# Mutating an antibody Fv against a ParB/Sulfiredoxin domain

The starting design is an antibody Fv that lies across the N-terminus, strands and helices of a ParB/Sulfiredoxin domain-containing protein from Mycoplasmatota. All structures here are modelled, and their effects on binding are computed, not measured.

Target: MKYKRYQININNIIPQQHYLSRDKYKSVEKSKLDLSDYGDIFVIEYKDKVFSVDGHHRLFYLYKNGVTQVNVVCELSDNEHKLYQILADESLELGLKSISDLENKFIDDYEEYKRLWIDKCQKILKEECN

Starting Fv: VH: EVKLEESGGGLVQPGGSMKLSCAASGFTDGIKAYDWVRQSPEKGLEWVAEISQPQIILAIHYAESVKGRFTVSRDDSKSSVYLQMNSLRAEDTGIYYCSGNVFKYWGQGTLVTVSA VL: QVVLTQSPGIMSASPGEKVTITCSASSSDDEIYWFQQKPGTSPKLWIYSTTKRASGVPARFRGSGSGTSYSLTISRMEAEDAATYYCQQEGENSITFGGGTKLEIK

Modelled complex:
Amino acid sequence: MKYKRYQININNIIPQQHYLSRDKYKSVEKSKLDLSDYGDIFVIEYKDKVFSVDGHHRLFYLYKNGVTQVNVVCELSDNEHKLYQILADESLELGLKSISDLENKFIDDYEEYKRLWIDKCQKILKEECN
Amino acid sequence: EVKLEESGGGLVQPGGSMKLSCAASGFTDGIKAYDWVRQSPEKGLEWVAEISQPQIILAIHYAESVKGRFTVSRDDSKSSVYLQMNSLRAEDTGIYYCSGNVFKYWGQGTLVTVSA
Amino acid sequence: QVVLTQSPGIMSASPGEKVTITCSASSSDDEIYWFQQKPGTSPKLWIYSTTKRASGVPARFRGSGSGTSYSLTISRMEAEDAATYYCQQEGENSITFGGGTKLEIK
């Protein structure tokens, strides 16, 4: 496993995730996330762009708190996974540019969030990534 | 603030088994990669295993010295990672650290002694 | 498998001295990481990506190198810098630490 760590402007990270959970975001808010120590955001580098693959609720919290430079972690082989390629290509097709584009994509009911996002990803993984 | 706490270490005979646990607190949905690292006076720091799940793709890697004997697992609903150690050898003796997000966070360690 | 050889194994320095710790890799040519460990504590990420200081690391620490040869330099030794320093390199299927350099204050 080879990892790359760097800082990047938050507006240059394209969310691979297309929805946010209100419940998960409330948990991030309750944790009073440290703006200088938040576990970094996991990303891939794909088609000369940077896509977040994990940490979307923390990333949105950072955005809402005025953070402009984000610490990211990229596992260099992750961009070879078909699931991540498919989701990143869908983000481009939807015109997503940054985490701020998910401001109106919160889902209040966790079971609906699971169905719309988690189950979707699992279906893609099962059907496309054998 | 993220905190990692290992438990489950102790004394075990060669050939025995032991399970270590590591509980994360703070922002628990923020730990996507866990590593186990052990330390002994003879070998210093030695990487043991990594379990990573940045979204739903699970990736597991083991040091060659532990392959087939150790199993790493995680339970994200408990913000925890585990190391099942089987067929333990004297050279497995050491302090076992849990590390989060590719060595950014470290626990205090738990001592494992494998002694005949 | 990559082998990381640190030199020296143990050294001492007086306050204000320049300290250089080396790490040689058995194969080329990637990023290297440095960790600081004080007695009775866990390691701390100190330098990442060969040259970049982790949060809270004093500016007197500098990482450098490429290929198979890397260094950690302290421009002016301070008593709080006494610790063991480990280099670390990542491979495709494994992670390797150096043997460590114990740095003592005179």

Binder residues carry a VH or VL label and are numbered sequentially along each chain, not by an antibody scheme. Unlabelled residues are the target's.

CDR-L3 and nearby VH residues surround the N-terminal M1, K2 and Y3. CDR-H3 runs past R5 and the loop holding D37 and D40, while VH K32 pairs with D54. The tip of CDR-H2 reaches the helices bearing L83 and C121. Each round is compared with the incumbent, the best design so far.

## Round 1: VH G26A, F27L and E50P

VH G26 has no steady contact, VH F27 grazes L33, and VH E50 packs against M1 and Y3, hydrogen-bonding to the latter. The mutations are predicted to weaken binding sharply, leaving no reliable pose. Proline cannot make that hydrogen bond and may distort its strand, but its share of the loss is unknown.

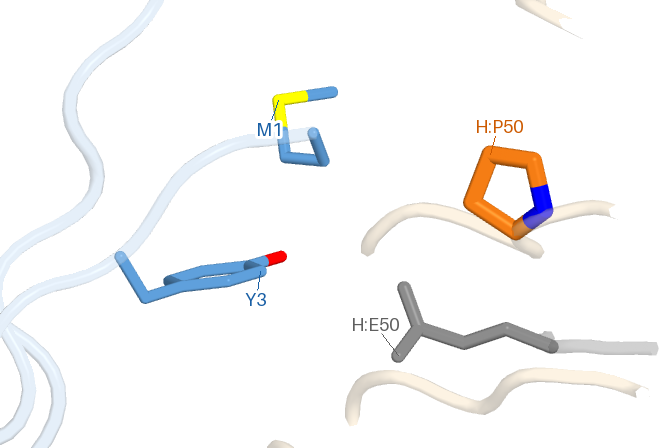
VH E50P beside M1 and Y3, with the old side chain gray, the new one orange and target residues blue. Only one of the repeated predictions is pictured each time, with dashes for its possible hydrogen bonds; the description keeps to bonds found in a majority of the models.

## Round 2: VH I56F

VH I56 rests against L83, C121, Q122 and L125. Phenylalanine here is predicted to strengthen binding, and the variant becomes the incumbent. The ring trades L125 for I118, and the VH P54 backbone gains a hydrogen bond to Y84. A broad aromatic face probably fits this largely nonpolar helical patch better.

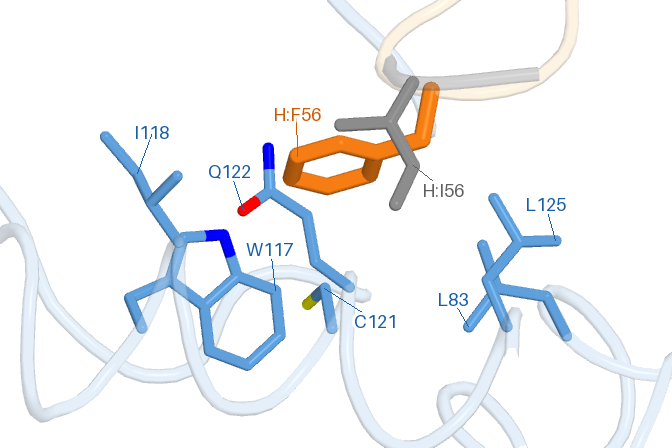
VH I56F among L83, I118, C121, Q122 and L125.

## Round 3: VH V102I, VL D30Y and Y48F

VH V102 touches Y3 and F42, and its backbone bonds to R5. VL D30 brushes K2, and VL Y48 lies against R5. Together the mutations are predicted to weaken binding greatly. VH I102 loses F42, VL Y30 finds no partner, and VL F48 keeps R5. CDR-H2 also loses the Y84 bond and some L83 packing, suggesting a shifted pose.

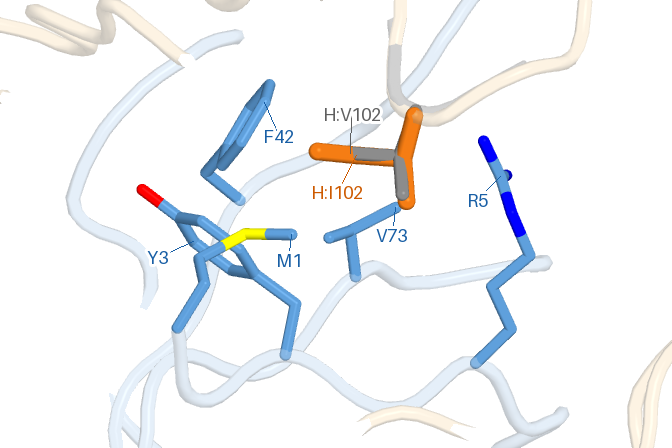
VH V102I near Y3, R5 and F42.

## Round 4: VH S52Y and I57M, VL G91Q

VH S52 just reaches Y3, VH I57 packs against H81, L83 and Y84, and VL G91 pairs backbones with M1. Binding is predicted to weaken severely, and the pose is uncertain. Enlarging two small residues near the target's N-terminus may crowd it.

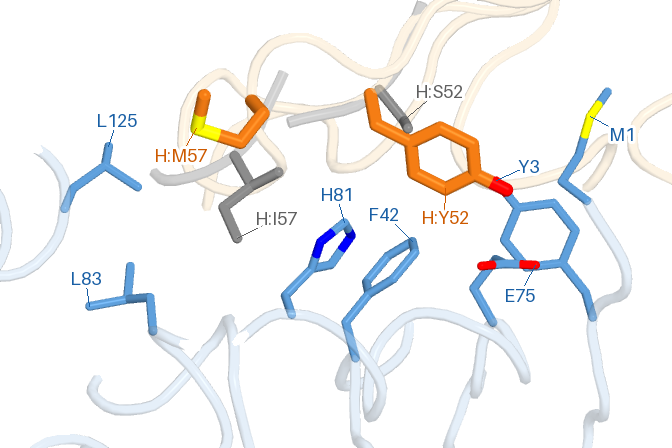
VH I57M and S52Y laid onto the earlier pose, near Y3, H81 and L83.

## Round 5: VH F27M and F56M, VL G91L

VH F27 skims Y38 and R58, VH F56 covers the helical patch, and VL G91 holds the M1 backbone. This set is predicted to weaken binding. VH M27 gains packing against G39 and R58, but VH M56 loses L83 and I118, and VL L91 lets go of M1. Either loss could outweigh the gain.

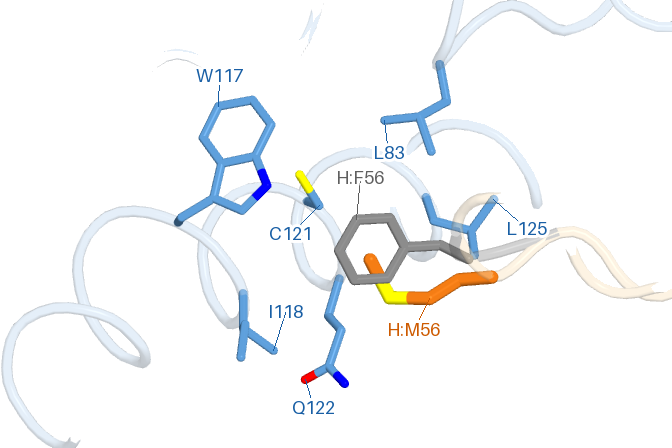
VH F56M with L83, I118, C121 and Q122.

## Round 6: VH D29Y

VH D29 packs against R58 and forms a salt bridge with it. Tyrosine is predicted to weaken binding substantially. It still touches R58, but the bridge goes, as do the Y84 bond, VH I57's contact with L83 and VH N101's bond to G39. These scattered losses suggest that the bulky ring shifts the Fv, so charge alone may not explain the result.

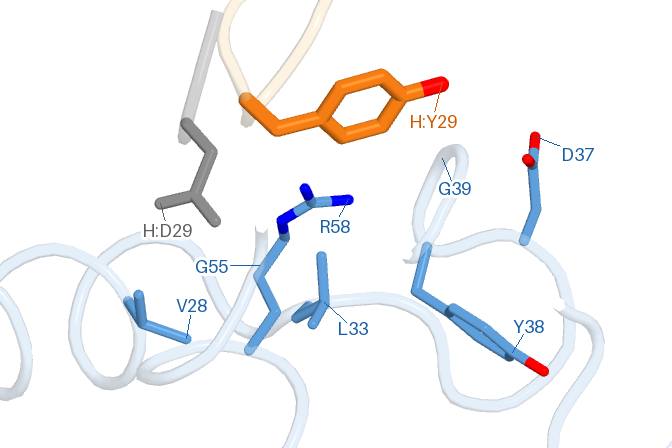
VH D29Y near L33, Y38 and R58.

## Round 7: VH V102F and K104N, VL Y48I

VH V102 sits against Y3 and F42, VH K104 forms a salt bridge with D40, and VL Y48 touches R5. The combination is predicted to weaken binding by a wide margin and yields no dependable pose. A ring may be too large for VH position 102, though the other mutations cloud that inference.

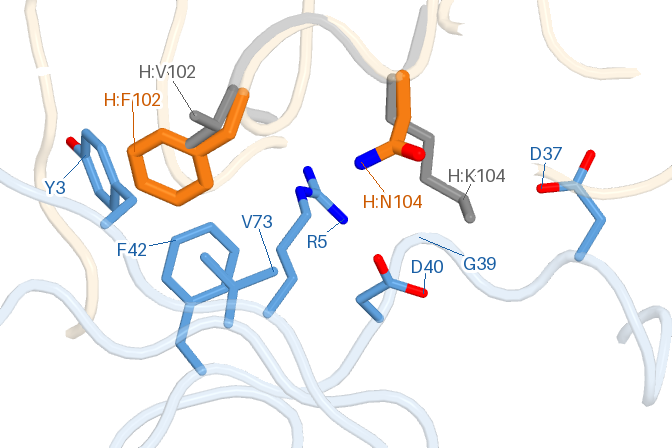
VH V102F and K104N laid onto the earlier pose, near Y3, D40 and F42.

## Round 8: VH K32T and P54F, VL D30Q

VH K32 packs against F42 and pairs with D54, the VH P54 backbone bonds to Y84, and VL D30 grazes K2. The changes are predicted to weaken binding markedly. VH T32 keeps a hydrogen bond to D54 without the charge pairing, and VL Q30 makes no steady contact. VH F54 reaches Y3, F42 and Y84 but loses the backbone bond. Packing around M1 also thins, so the ring may gain its contacts at the expense of the overall fit.

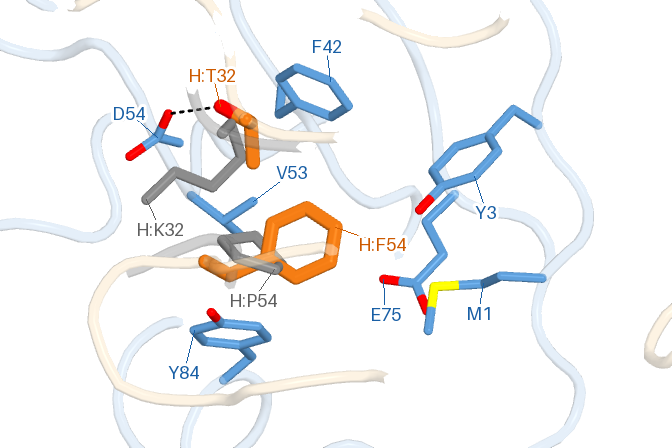
VH P54F and K32T near Y3, F42, D54 and Y84.

## Round 9: VH D29N and Y105G, VL K52I

VH D29 pairs with R58, VH Y105 packs against and hydrogen-bonds to D37 and G39, and VL K52 brushes Y6. Here binding is predicted to weaken steeply. VH N29 hardly reaches R58, the other two new residues lose contact, and the Y84 bond disappears. Stripping the tyrosine from the acidic loop is a plausible contributor.

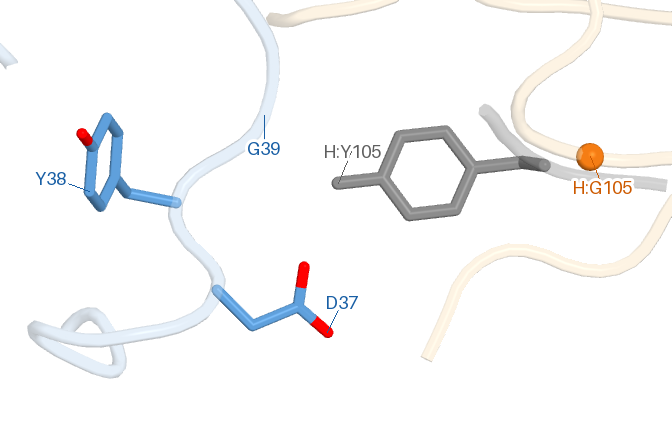
VH Y105G beside D37, Y38 and G39.

## Round 10: VL S49L

VL S49 hydrogen-bonds to the R5 backbone. Leucine is predicted to weaken binding considerably. It packs against R5 but cannot replace that bond, and the distant Y84 bond is lost too. This site appears to suit a small polar group.

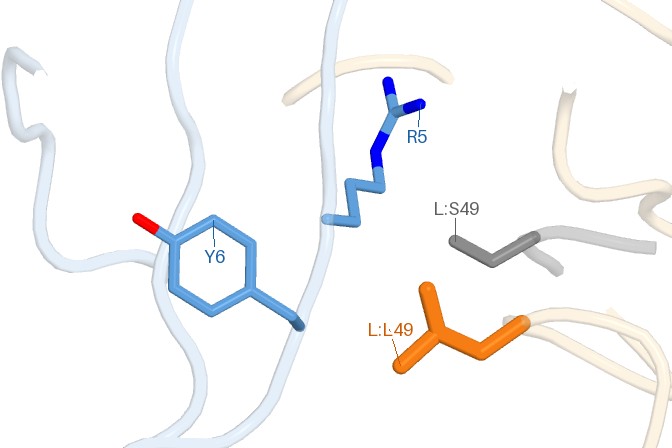
VL S49L beside R5 and Y6.

## Round 11: VH E50M and I57S, VL Y48W

VH E50 contacts M1 and Y3, VH I57 rests on H81, L83 and Y84, and VL Y48 meets R5. These mutations are predicted to weaken binding heavily, with no trustworthy pose. Serine would offer the helical patch little nonpolar surface, but the cause remains unresolved.

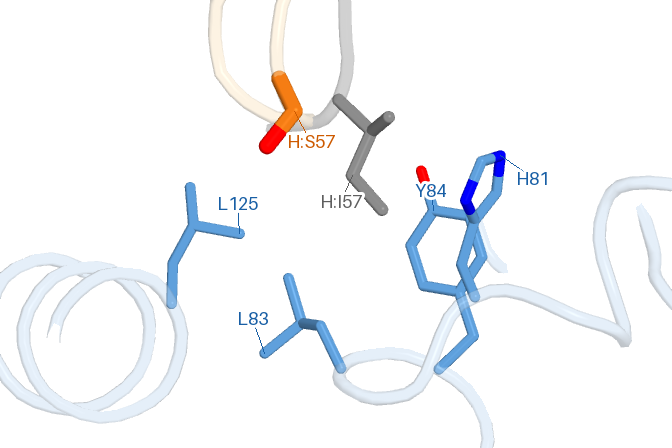
VH I57S laid onto the earlier pose, near H81, L83 and Y84.

## Round 12: VH F56L and V102N, VL Y33F

VH F56 lies on the helical patch, VH V102 touches Y3 and F42, and VL Y33 hydrogen-bonds to the Y3 backbone. Binding is predicted to weaken drastically, and the pose is unreliable. Losing a ring, a nonpolar side chain and a bonding hydroxyl could each contribute.

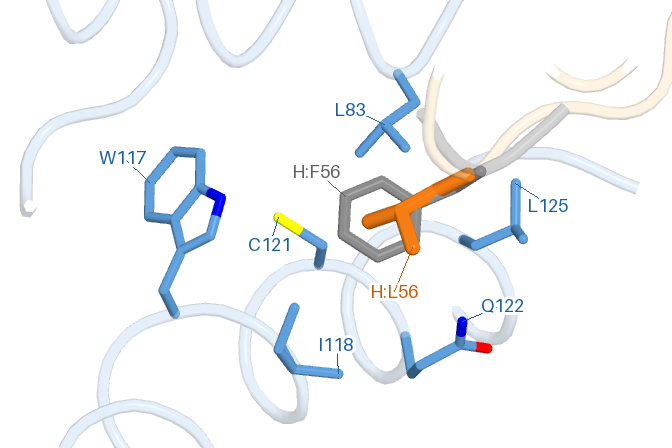
VH F56L among L83, I118, C121 and Q122.

## Round 13: VH P54I and Q55G, VL E92Y

The VH P54 backbone bonds to Y84, VH Q55 bonds to Q17 and touches V53, and VL E92 pairs backbones with M1. The trio is predicted to strengthen binding and joins VH I56F in the incumbent. VH I54 keeps the Y84 bond while adding Y3 and F42, the VH G55 backbone bonds to D54, and VL Y92 spreads over K2, L76 and S77. Glycine's flexibility may help CDR-H2 settle against the strands, offsetting VH E50's lost contact with Y3.

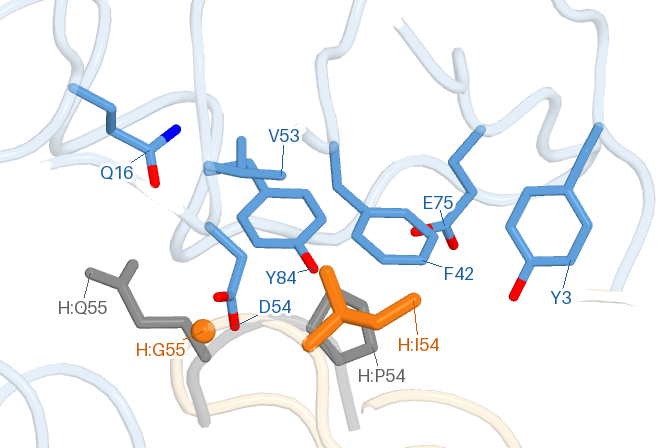
VH P54I and Q55G near Y3, F42, D54 and Y84.

## Round 14: VH A33V, V102L and K104R

VH A33 grazes Y3, VH V102 packs against it, and VH K104 now pairs with D37. The mutations are predicted to strengthen binding, and all three are carried forward. VH V33 brushes Y3 and F42, VH L102 keeps Y3, and VH R104 gives up the salt bridge. These contacts do not explain the gain, though renewed packing of VH W47 and VL I95 against M1 may help.

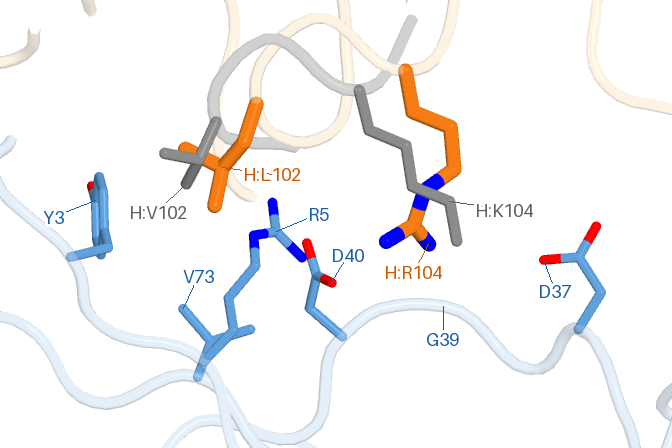
VH V102L and K104R near Y3, R5, D37 and D40.

## Round 15: VH D29S, VL D30H and E90R

VH D29 pairs with R58 but lies near the like-charged D54. VL D30 has no steady contact, and VL E90 hydrogen-bonds to K2 and Y3. Binding is predicted to stay about level, so the incumbent stands. VH S29 still touches R58, VL H30 remains free, and VL R90 bonds to M1 while packing along M1, K2 and Y3. Relief from repulsion may balance the lost salt bridge.

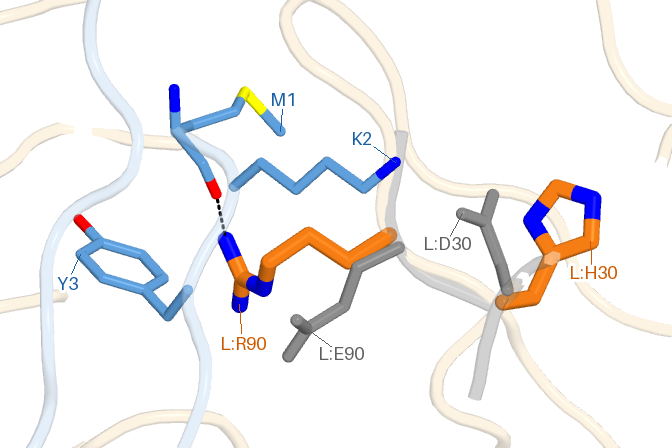
VL E90R and D30H near M1, K2 and Y3.

## Round 16: VL Y92N

VL Y92 covers K2, L76 and S77. Asparagine is predicted to leave binding essentially unchanged and is not kept. VL N92 pairs backbones with M1, and VH E50 regains its bond to Y3, possibly compensating for the ring's packing.

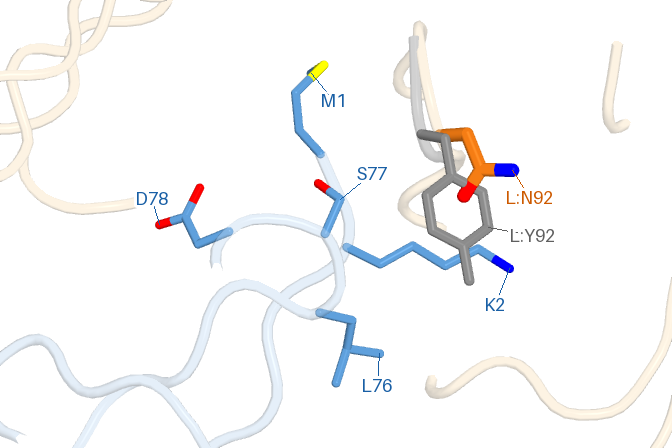
VL Y92N near M1, K2, L76 and S77.

## The resulting design

The best design comes from round 14 and carries VH A33V, P54I, Q55G, I56F, V102L and K104R, plus VL E92Y. It is predicted to bind far more strongly than the start, with a confidently modelled interface.

Final Fv: VH: EVKLEESGGGLVQPGGSMKLSCAASGFTDGIKVYDWVRQSPEKGLEWVAEISQIGFILAIHYAESVKGRFTVSRDDSKSSVYLQMNSLRAEDTGIYYCSGNLFRYWGQGTLVTVSA VL: QVVLTQSPGIMSASPGEKVTITCSASSSDDEIYWFQQKPGTSPKLWIYSTTKRASGVPARFRGSGSGTSYSLTISRMEAEDAATYYCQQEGYNSITFGGGTKLEIK

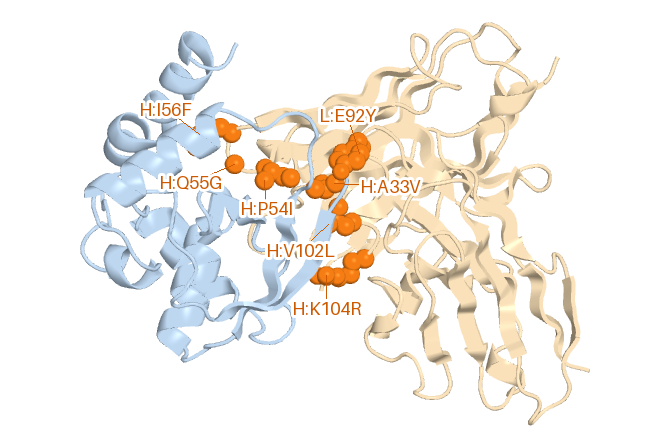
The whole final complex, with the target pale blue, the binder pale orange and side chains that differ from the start as orange spheres.

## What the target wants

The predictions favor an aromatic ring at VH 56, against L83, W117, I118, C121 and Q122. This is the only gain traced to a single mutation. They also favor keeping nonpolar VH I57 against H81 and Y84, and a small hydrogen-bonding residue at VL 49.

Evidence from grouped mutations supports aliphatic VH I54 by F42, glycine at VH 55, leucine at VH 102 against Y3, and packing around M1 from VH W47 and VL I95. It also supports keeping VH K32 paired with D54 and VH Y105 bonded to D37. VL 92 accepts tyrosine or asparagine, and the salt bridges at VH 29 and 104 appear dispensable in some settings.

The predictions disfavor tyrosine at VH 29 and leucine at VL 49. Less certainly, they argue against proline at VH 50, rings at VH 52, 54 or 102, and larger residues in place of VL G91.